Designing a minibinder for a methionine-rich surface

How do you grip a surface made largely of methionine? Its side chain is greasy, unbranched and flexible, so it can mold itself around many partners while offering little for hydrogen bonding. That is the problem posed by this site on a CheC domain protein from Peptoclostridium, where a few polar and charged residues sit among the methionines.

The target sequence: MEYIDSFVEAGSQILTSMAQLECNMREPYFIDNELNAENVVIMVGVTGELKGHAMLSMNEGLAKGIASKMMMGMPVETLDDMAKSALSELTNMVMGTTATKLEGKGLSIDITPPSLMTGERLSVSNDAIKTVCIPIETDLGDINFNVSIKNK

The starting binder, 63 residues long: SEKEIFKERLAPALKFYRMYLRKFDEAIEEFEREGTEESKKEVERLYNKARSLLEHIIASIKQ

Structure prediction before any mutation:
């Protein structure tokens, strides 16, 4: 996965700068089964010279902590519409920065508006496209940055 | 730079503040139409959210 470094760098950059997280980006690995059941998933479609989708997956507590960081530390006790908007904005920034880094390597992509999903047993099946998981350890908990993308 | 990063953080925070203000205006109109305890509580909730966010934004600017 030659372009995965752009996703890793963008994730690290944006989560550190915009959500003020201390991030340890772990080695990416391929997923060949259903994803772990996380409580919060933000998914973004990818089009252009790469095609597929990317997602951030985390538990609800971490999602609230990130939303609070996006709101300059205002406490976030529930994942209301505004908290969800904050998570979508962060994800959009990650993917926008990814797109910029990919353009620097000669690959042009567009991203779709984010879709946010919540639940106790979220599962994603993607037998047609290999998924790479970028595990991200943070001071507030773990985030999985899952990339299901192929060349056109 | 820290100054550029702060400006980048400030823009979305202000966007969320404006969204709370819009929701507050809508809640005021709903209360005027219905006059229920539930609509009144929603006005108060949105007011408190907008105020709290603005206070945190102002505090971050003063740092």

All structures here are computed, and every effect on binding is a prediction drawn from them, not a measurement.

The binder meets the target with two helices. From the first, Arg9, Leu10 and Ala13 gather around the target's Met72, while Phe16 lies against Met70, Met82, Ser85, Ala86 and Glu89. From the second, Ser52, Leu53, His56 and Ser60 cover the stretch from Met71 to Met74. Each round makes one or two swaps in the current lead, the best binder so far.

Round 1. The Arg9Pro/Met19Glu variant is predicted to lose much of its affinity. Both positions are in the binder's first helix. Arg9 lies along the target's Met18, Gln20 and Met72 and hydrogen bonds to Gln20, whereas proline only grazes them, and the binder's Ile5 also loses hold of the target's Ser17. Glu19 keeps methionine's contact with the target's Met82. Proline can disrupt a helix, which makes it a suspect, but this round cannot separate the swaps.

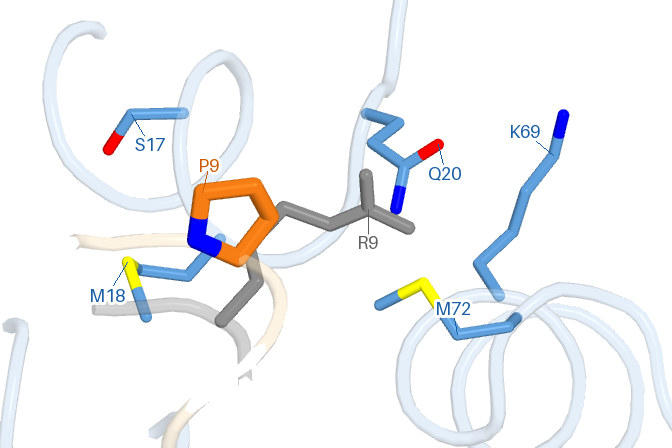
Arg9Pro near the target's Ser17, Met18, Gln20, Lys69 and Met72, with the old side chain gray, the new one orange and target residues blue. Only one of the repeated predictions is pictured each time, with dashes for its possible hydrogen bonds; the text goes by what most predictions agree on, which may be fewer bonds.

Round 2. Phe16Leu performs far worse than the current lead in the model. Leucine keeps the target's Ser85 and Ala86 and picks up Met71, but gives up Met70, Met82 and Glu89. A new hydrogen bond from the binder's Arg9 to the target's Lys69 backbone does not rescue it. Leucine's forked shape may sit awkwardly where the flat ring fits.

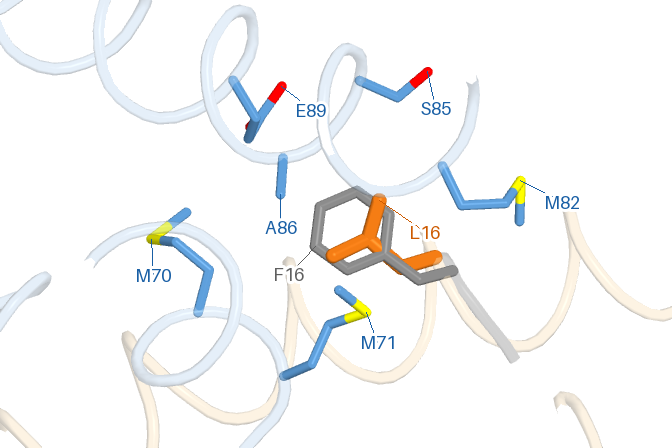
Phe16Leu among the target's Met70, Met71, Met82, Ser85, Ala86 and Glu89.

Round 3. Leu46Tyr likely leaves complex formation unaffected. This position in the binder's second helix makes no lasting contact with the target as either residue. Elsewhere, the binder's Tyr20 gains a hydrogen bond to the target's Asp80 and Arg9 loses its bond to Gln20, with no apparent net benefit.

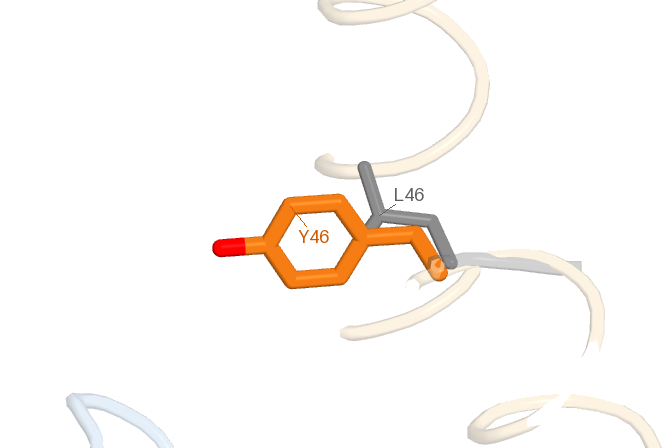
Leu46Tyr, with no target residue close enough to draw.

Round 4. With Ile5Arg/Lys49Gln in place, the binder is expected to underperform the current lead. Ile5, early in the first helix, rests on the target's Ser17, while arginine finds no stable partner. In the second helix, Lys49 brushes the target's Met74 and Pro75, and glutamine brushes Met74 and Asp80. The binder's Arg9 also leaves Met72. The lost packing may explain the decline, though either swap could be responsible.

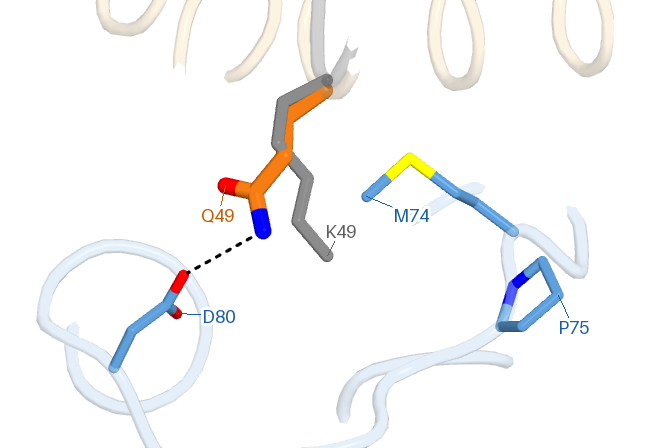
Lys49Gln beside the target's Met74, Pro75 and Asp80.

Round 5. Predicted binding after Phe16Ala remains comparable. Alanine gives up all the ring's contacts and touches only the target's Met71, but the binder's Pro12 now packs against Met70 and Glu89, and Lys15 against Glu89. These neighbors may compensate. Since alanine is tolerated, leucine's problem looks more like poor fit than lost bulk. The starting binder stays in the lead.

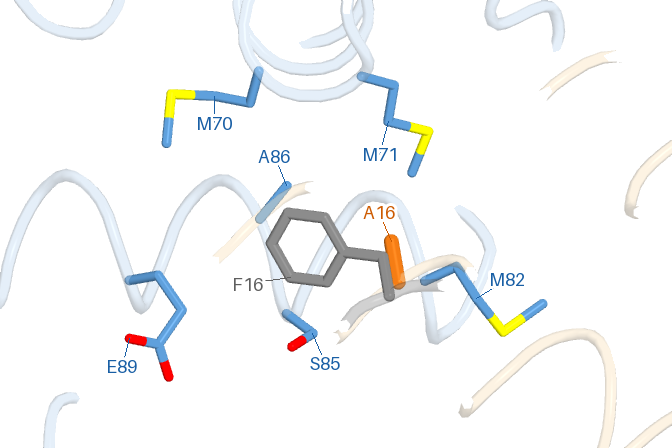
Phe16Ala with the target's Met70, Met71, Met82, Ser85, Ala86 and Glu89.

Round 6. The Met19Glu variant gains predicted affinity and becomes the current lead. Both side chains lie against the target's Met82, and the binder's Arg9 loses its hydrogen bond to Gln20, so the contacts do not explain the gain. Glutamate may suit this spot by packing with its carbon stem while exposing its charge to water. The result also points to Arg9Pro as the damaging swap in round 1.

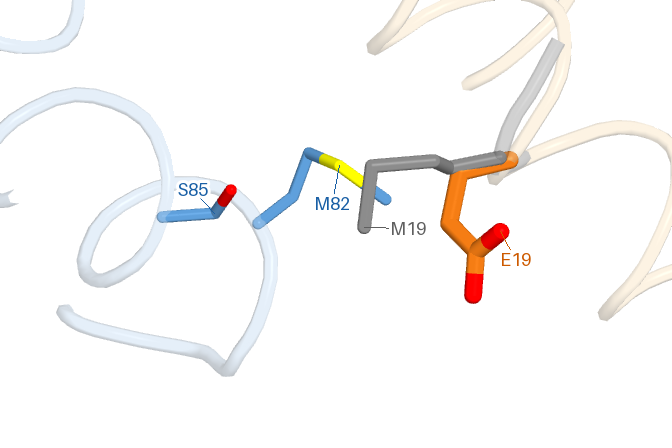
Met19Glu next to the target's Met82 and Ser85.

Round 7. Against the target, Phe16Leu/Lys49Gly is computed to perform far worse than the current lead. The binder shifts position, leaving Leu16 against only the target's Met70, and its Ile5, Arg9 and Ser60 lose Ser17, Met18 and Met72 respectively. Position 49 goes from skimming the target's Met74, Pro75 and Asp80 to skimming Met18. Leucine has already fared badly alone, and glycine may add to the trouble by loosening the second helix.

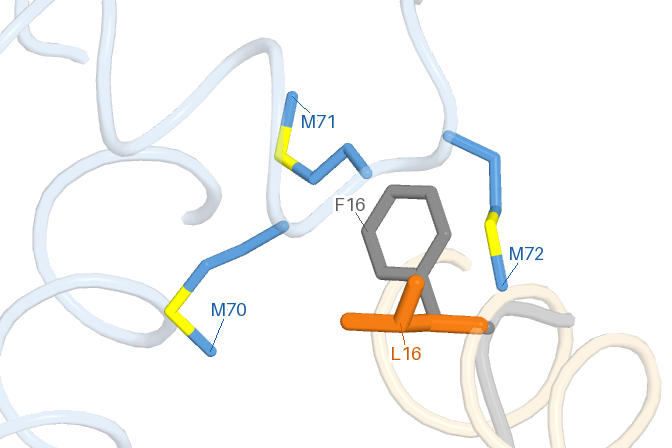
Phe16Leu near the target's Met70, Met71 and Met72, with the old binder laid onto the new pose.

Round 8. Leu10Ala/Ala13Gly likely disfavors complex formation, and strongly. Both original residues pack against the target's Met72 from the first helix, and after the swaps the model cannot place the binder reliably. Trimming both removes nonpolar surface around that methionine, and glycine may weaken the helix, though their separate effects are unknown.

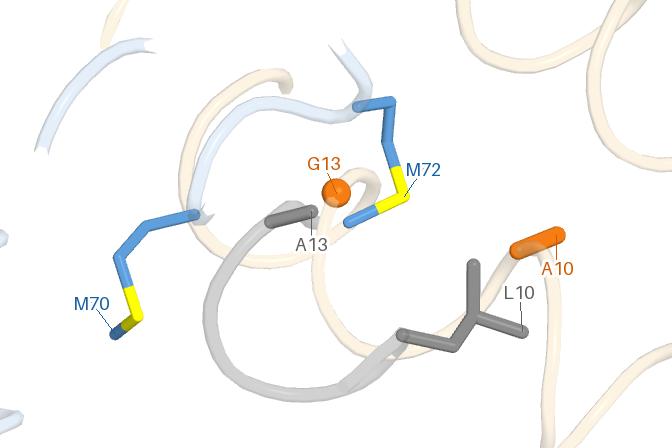
Leu10Ala and Ala13Gly beside the target's Met70 and Met72.

Round 9. With Arg45Leu in place, the modeled binder appears to match the current lead. Arg45, in the second helix, forms a salt bridge with the target's Asp80, which leucine cannot replace. The binder's Arg9 regains its bond to Gln20. The bridge seems dispensable, perhaps because water competes well for charges at the edge of an interface.

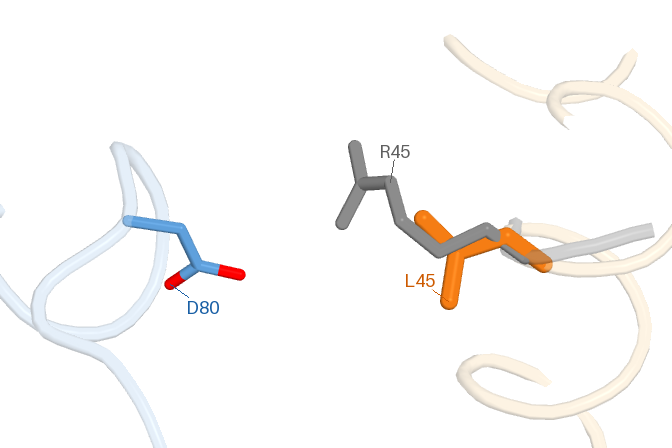
Arg45Leu and the target's Asp80.

Round 10. Predicted binding after Lys15Tyr/Ile57Arg deteriorates sharply. In the current lead, Lys15 in the first helix only grazes the target's Glu89, and Ile57 in the second only grazes Met72. The variant has no dependable bound arrangement, so new contacts cannot be read. Removing a positive charge near glutamate could hurt, as could putting one in place of a greasy helix residue.

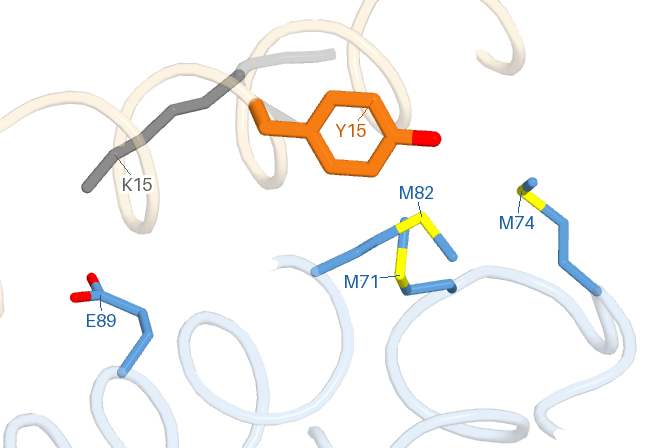
Lys15Tyr with the target's Met71, Met74, Met82 and Glu89.

Round 11. Leu46Tyr, now alongside Glu19, is predicted to keep the current lead's affinity. Again neither side chain settles against the target. The bond from the binder's Arg9 to the target's Gln20 returns, but it comes and goes without tracking the outcomes. The swap is not kept.

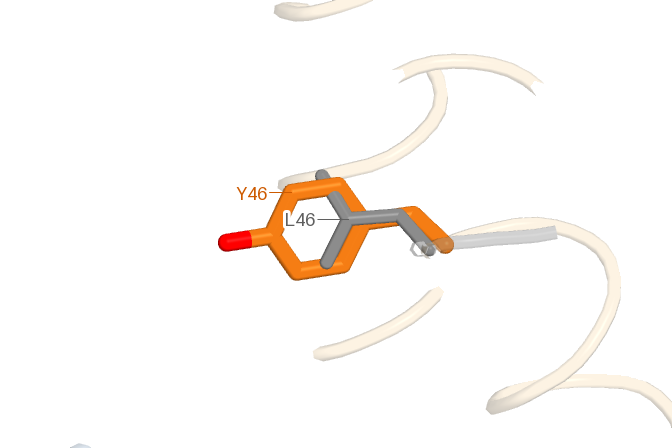
Leu46Tyr, too far from the target for any of its residues to be drawn.

Round 12. Pro12Val/Leu46Tyr performs better than the current lead in the model, and both swaps carry forward. Pro12 packs against the target's Met93, while valine lightly touches Met18, Met70 and Met93. Tyr46 stays clear of the target, and the binder's Leu53 loses Met74. Because Leu46Tyr alone is neutral, Pro12Val probably drives the gain, although it is never tried by itself. The contacts offer little explanation, but valine restores a backbone hydrogen bond donor, which may steady the first helix.

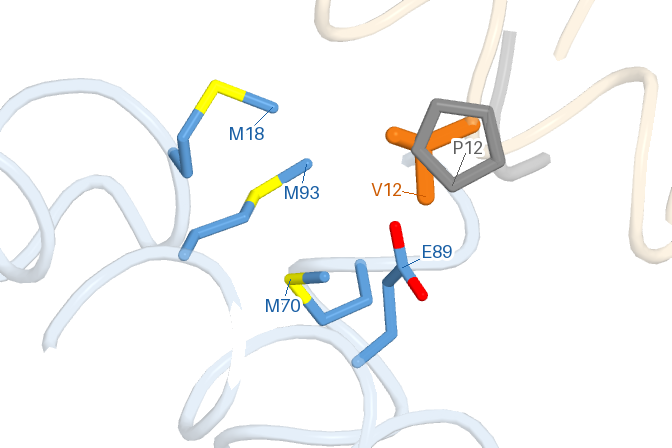
Pro12Val among the target's Met18, Met70, Glu89 and Met93.

Round 13. Phe16Leu likely disfavors complex formation in this new lead. Leucine holds the target's Ser85 and Ala86 but loses the ring's contacts with Met71 and Met82. The binder gains hydrogen bonds from Arg9 to the target's Lys69 backbone and from Glu19 to Ser85, plus packing of Val12 on Met93. Even so it falls behind, which again suggests a poor fit for leucine.

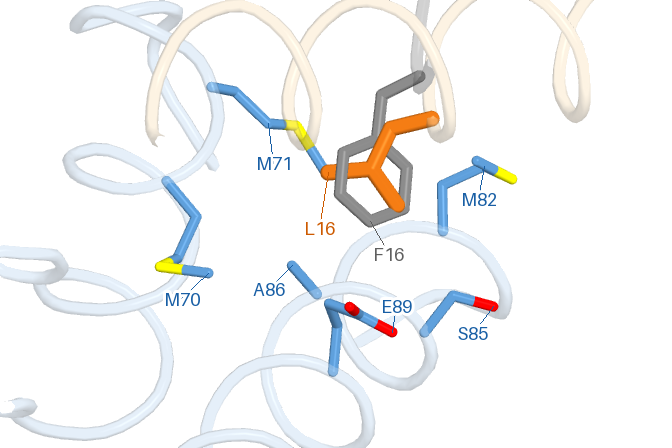
Phe16Leu against the target's Met70, Met71, Met82, Ser85, Ala86 and Glu89.

Round 14. With Phe6Leu/Arg45Lys in place, the binder is expected to match the current lead. Position 6, in the first helix, just reaches the target's Met72 either way, and lysine fails to keep the bridge to Asp80. The binder's Arg9 gains hydrogen bonds to the backbone of the target's Met18 and Lys69, while Leu10 loses Met72 and Tyr20 loses Met71. These changes may roughly cancel.

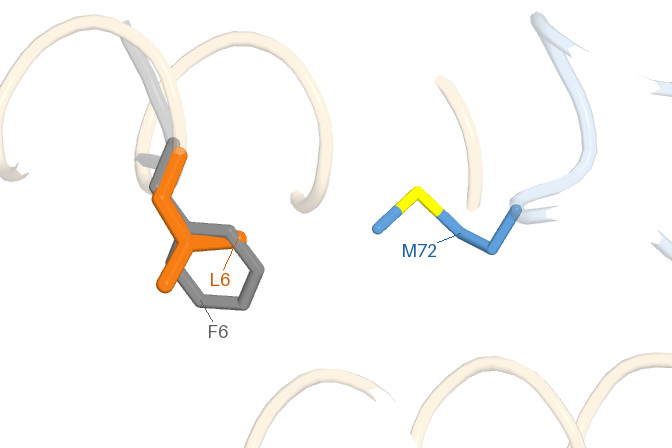
Phe6Leu near the target's Met72.

Round 15. Modeled binding after Lys23His remains comparable. Both side chains make only glancing contact with the target's Met82 from the first helix, so there is probably little to gain or lose.

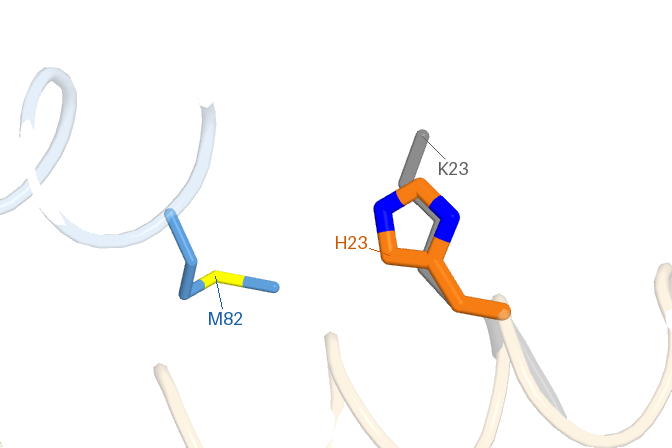
Lys23His beside the target's Met82.

Round 16. The Glu42Arg/Arg45Lys variant keeps its predicted affinity. Position 42, in the second helix, has no lasting target contact with either charge. Lys45 again drops the bridge to the target's Asp80, and the binder's Tyr20 loses Met71, at no evident cost. The current lead stands.

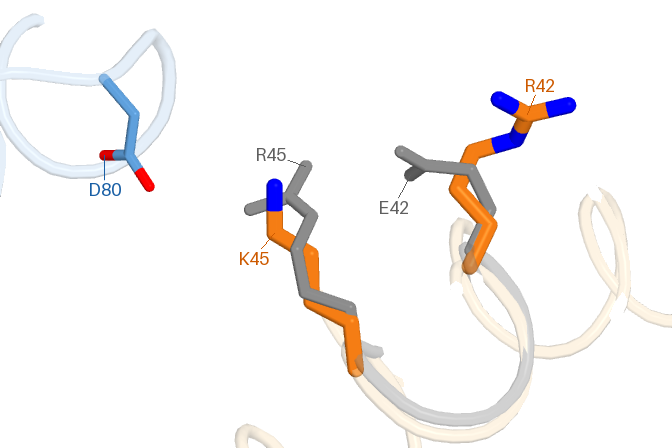
Glu42Arg and Arg45Lys with the target's Asp80.

The best design comes from round 12 and carries Pro12Val/Met19Glu/Leu46Tyr. It is predicted to bind far better than the starting binder, with a confidently modeled interface.

The final sequence: SEKEIFKERLAVALKFYREYLRKFDEAIEEFEREGTEESKKEVERYYNKARSLLEHIIASIKQ

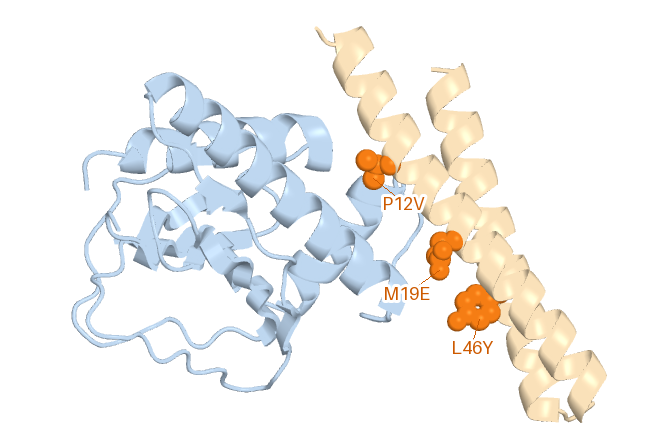
The final complex, with the target pale blue, the binder pale orange and side chains that differ from the start as orange spheres.

So what does this target want? The predictions favor nonpolar cover for its methionines. The binder's Leu10 and Ala13 pack against the target's Met72, with Arg9's long side chain spanning Met18, Gln20 and Met72, and Ile5 resting on Ser17. The binder's Phe16 and Tyr20 lay aromatic rings against Met71 and Met82. Ser52, Leu53, His56 and Ser60 cover Met71 through Met74, though these four and Tyr20 are never varied.

On the binder, the predictions favor glutamate at 19 and probably valine over proline at 12. Position 16 accepts phenylalanine or, in the starting binder, alanine, but leucine does poorly each time. Lys15 and Arg45 form salt bridges with the target's Glu89 and Asp80, yet the second appears optional, and positions 6, 23, 42 and 46 tolerate the swaps tried. Beyond leucine at 16, the models argue against proline at 9, trimming 10 and 13 together, and the pairs Ile5Arg/Lys49Gln and Lys15Tyr/Ile57Arg.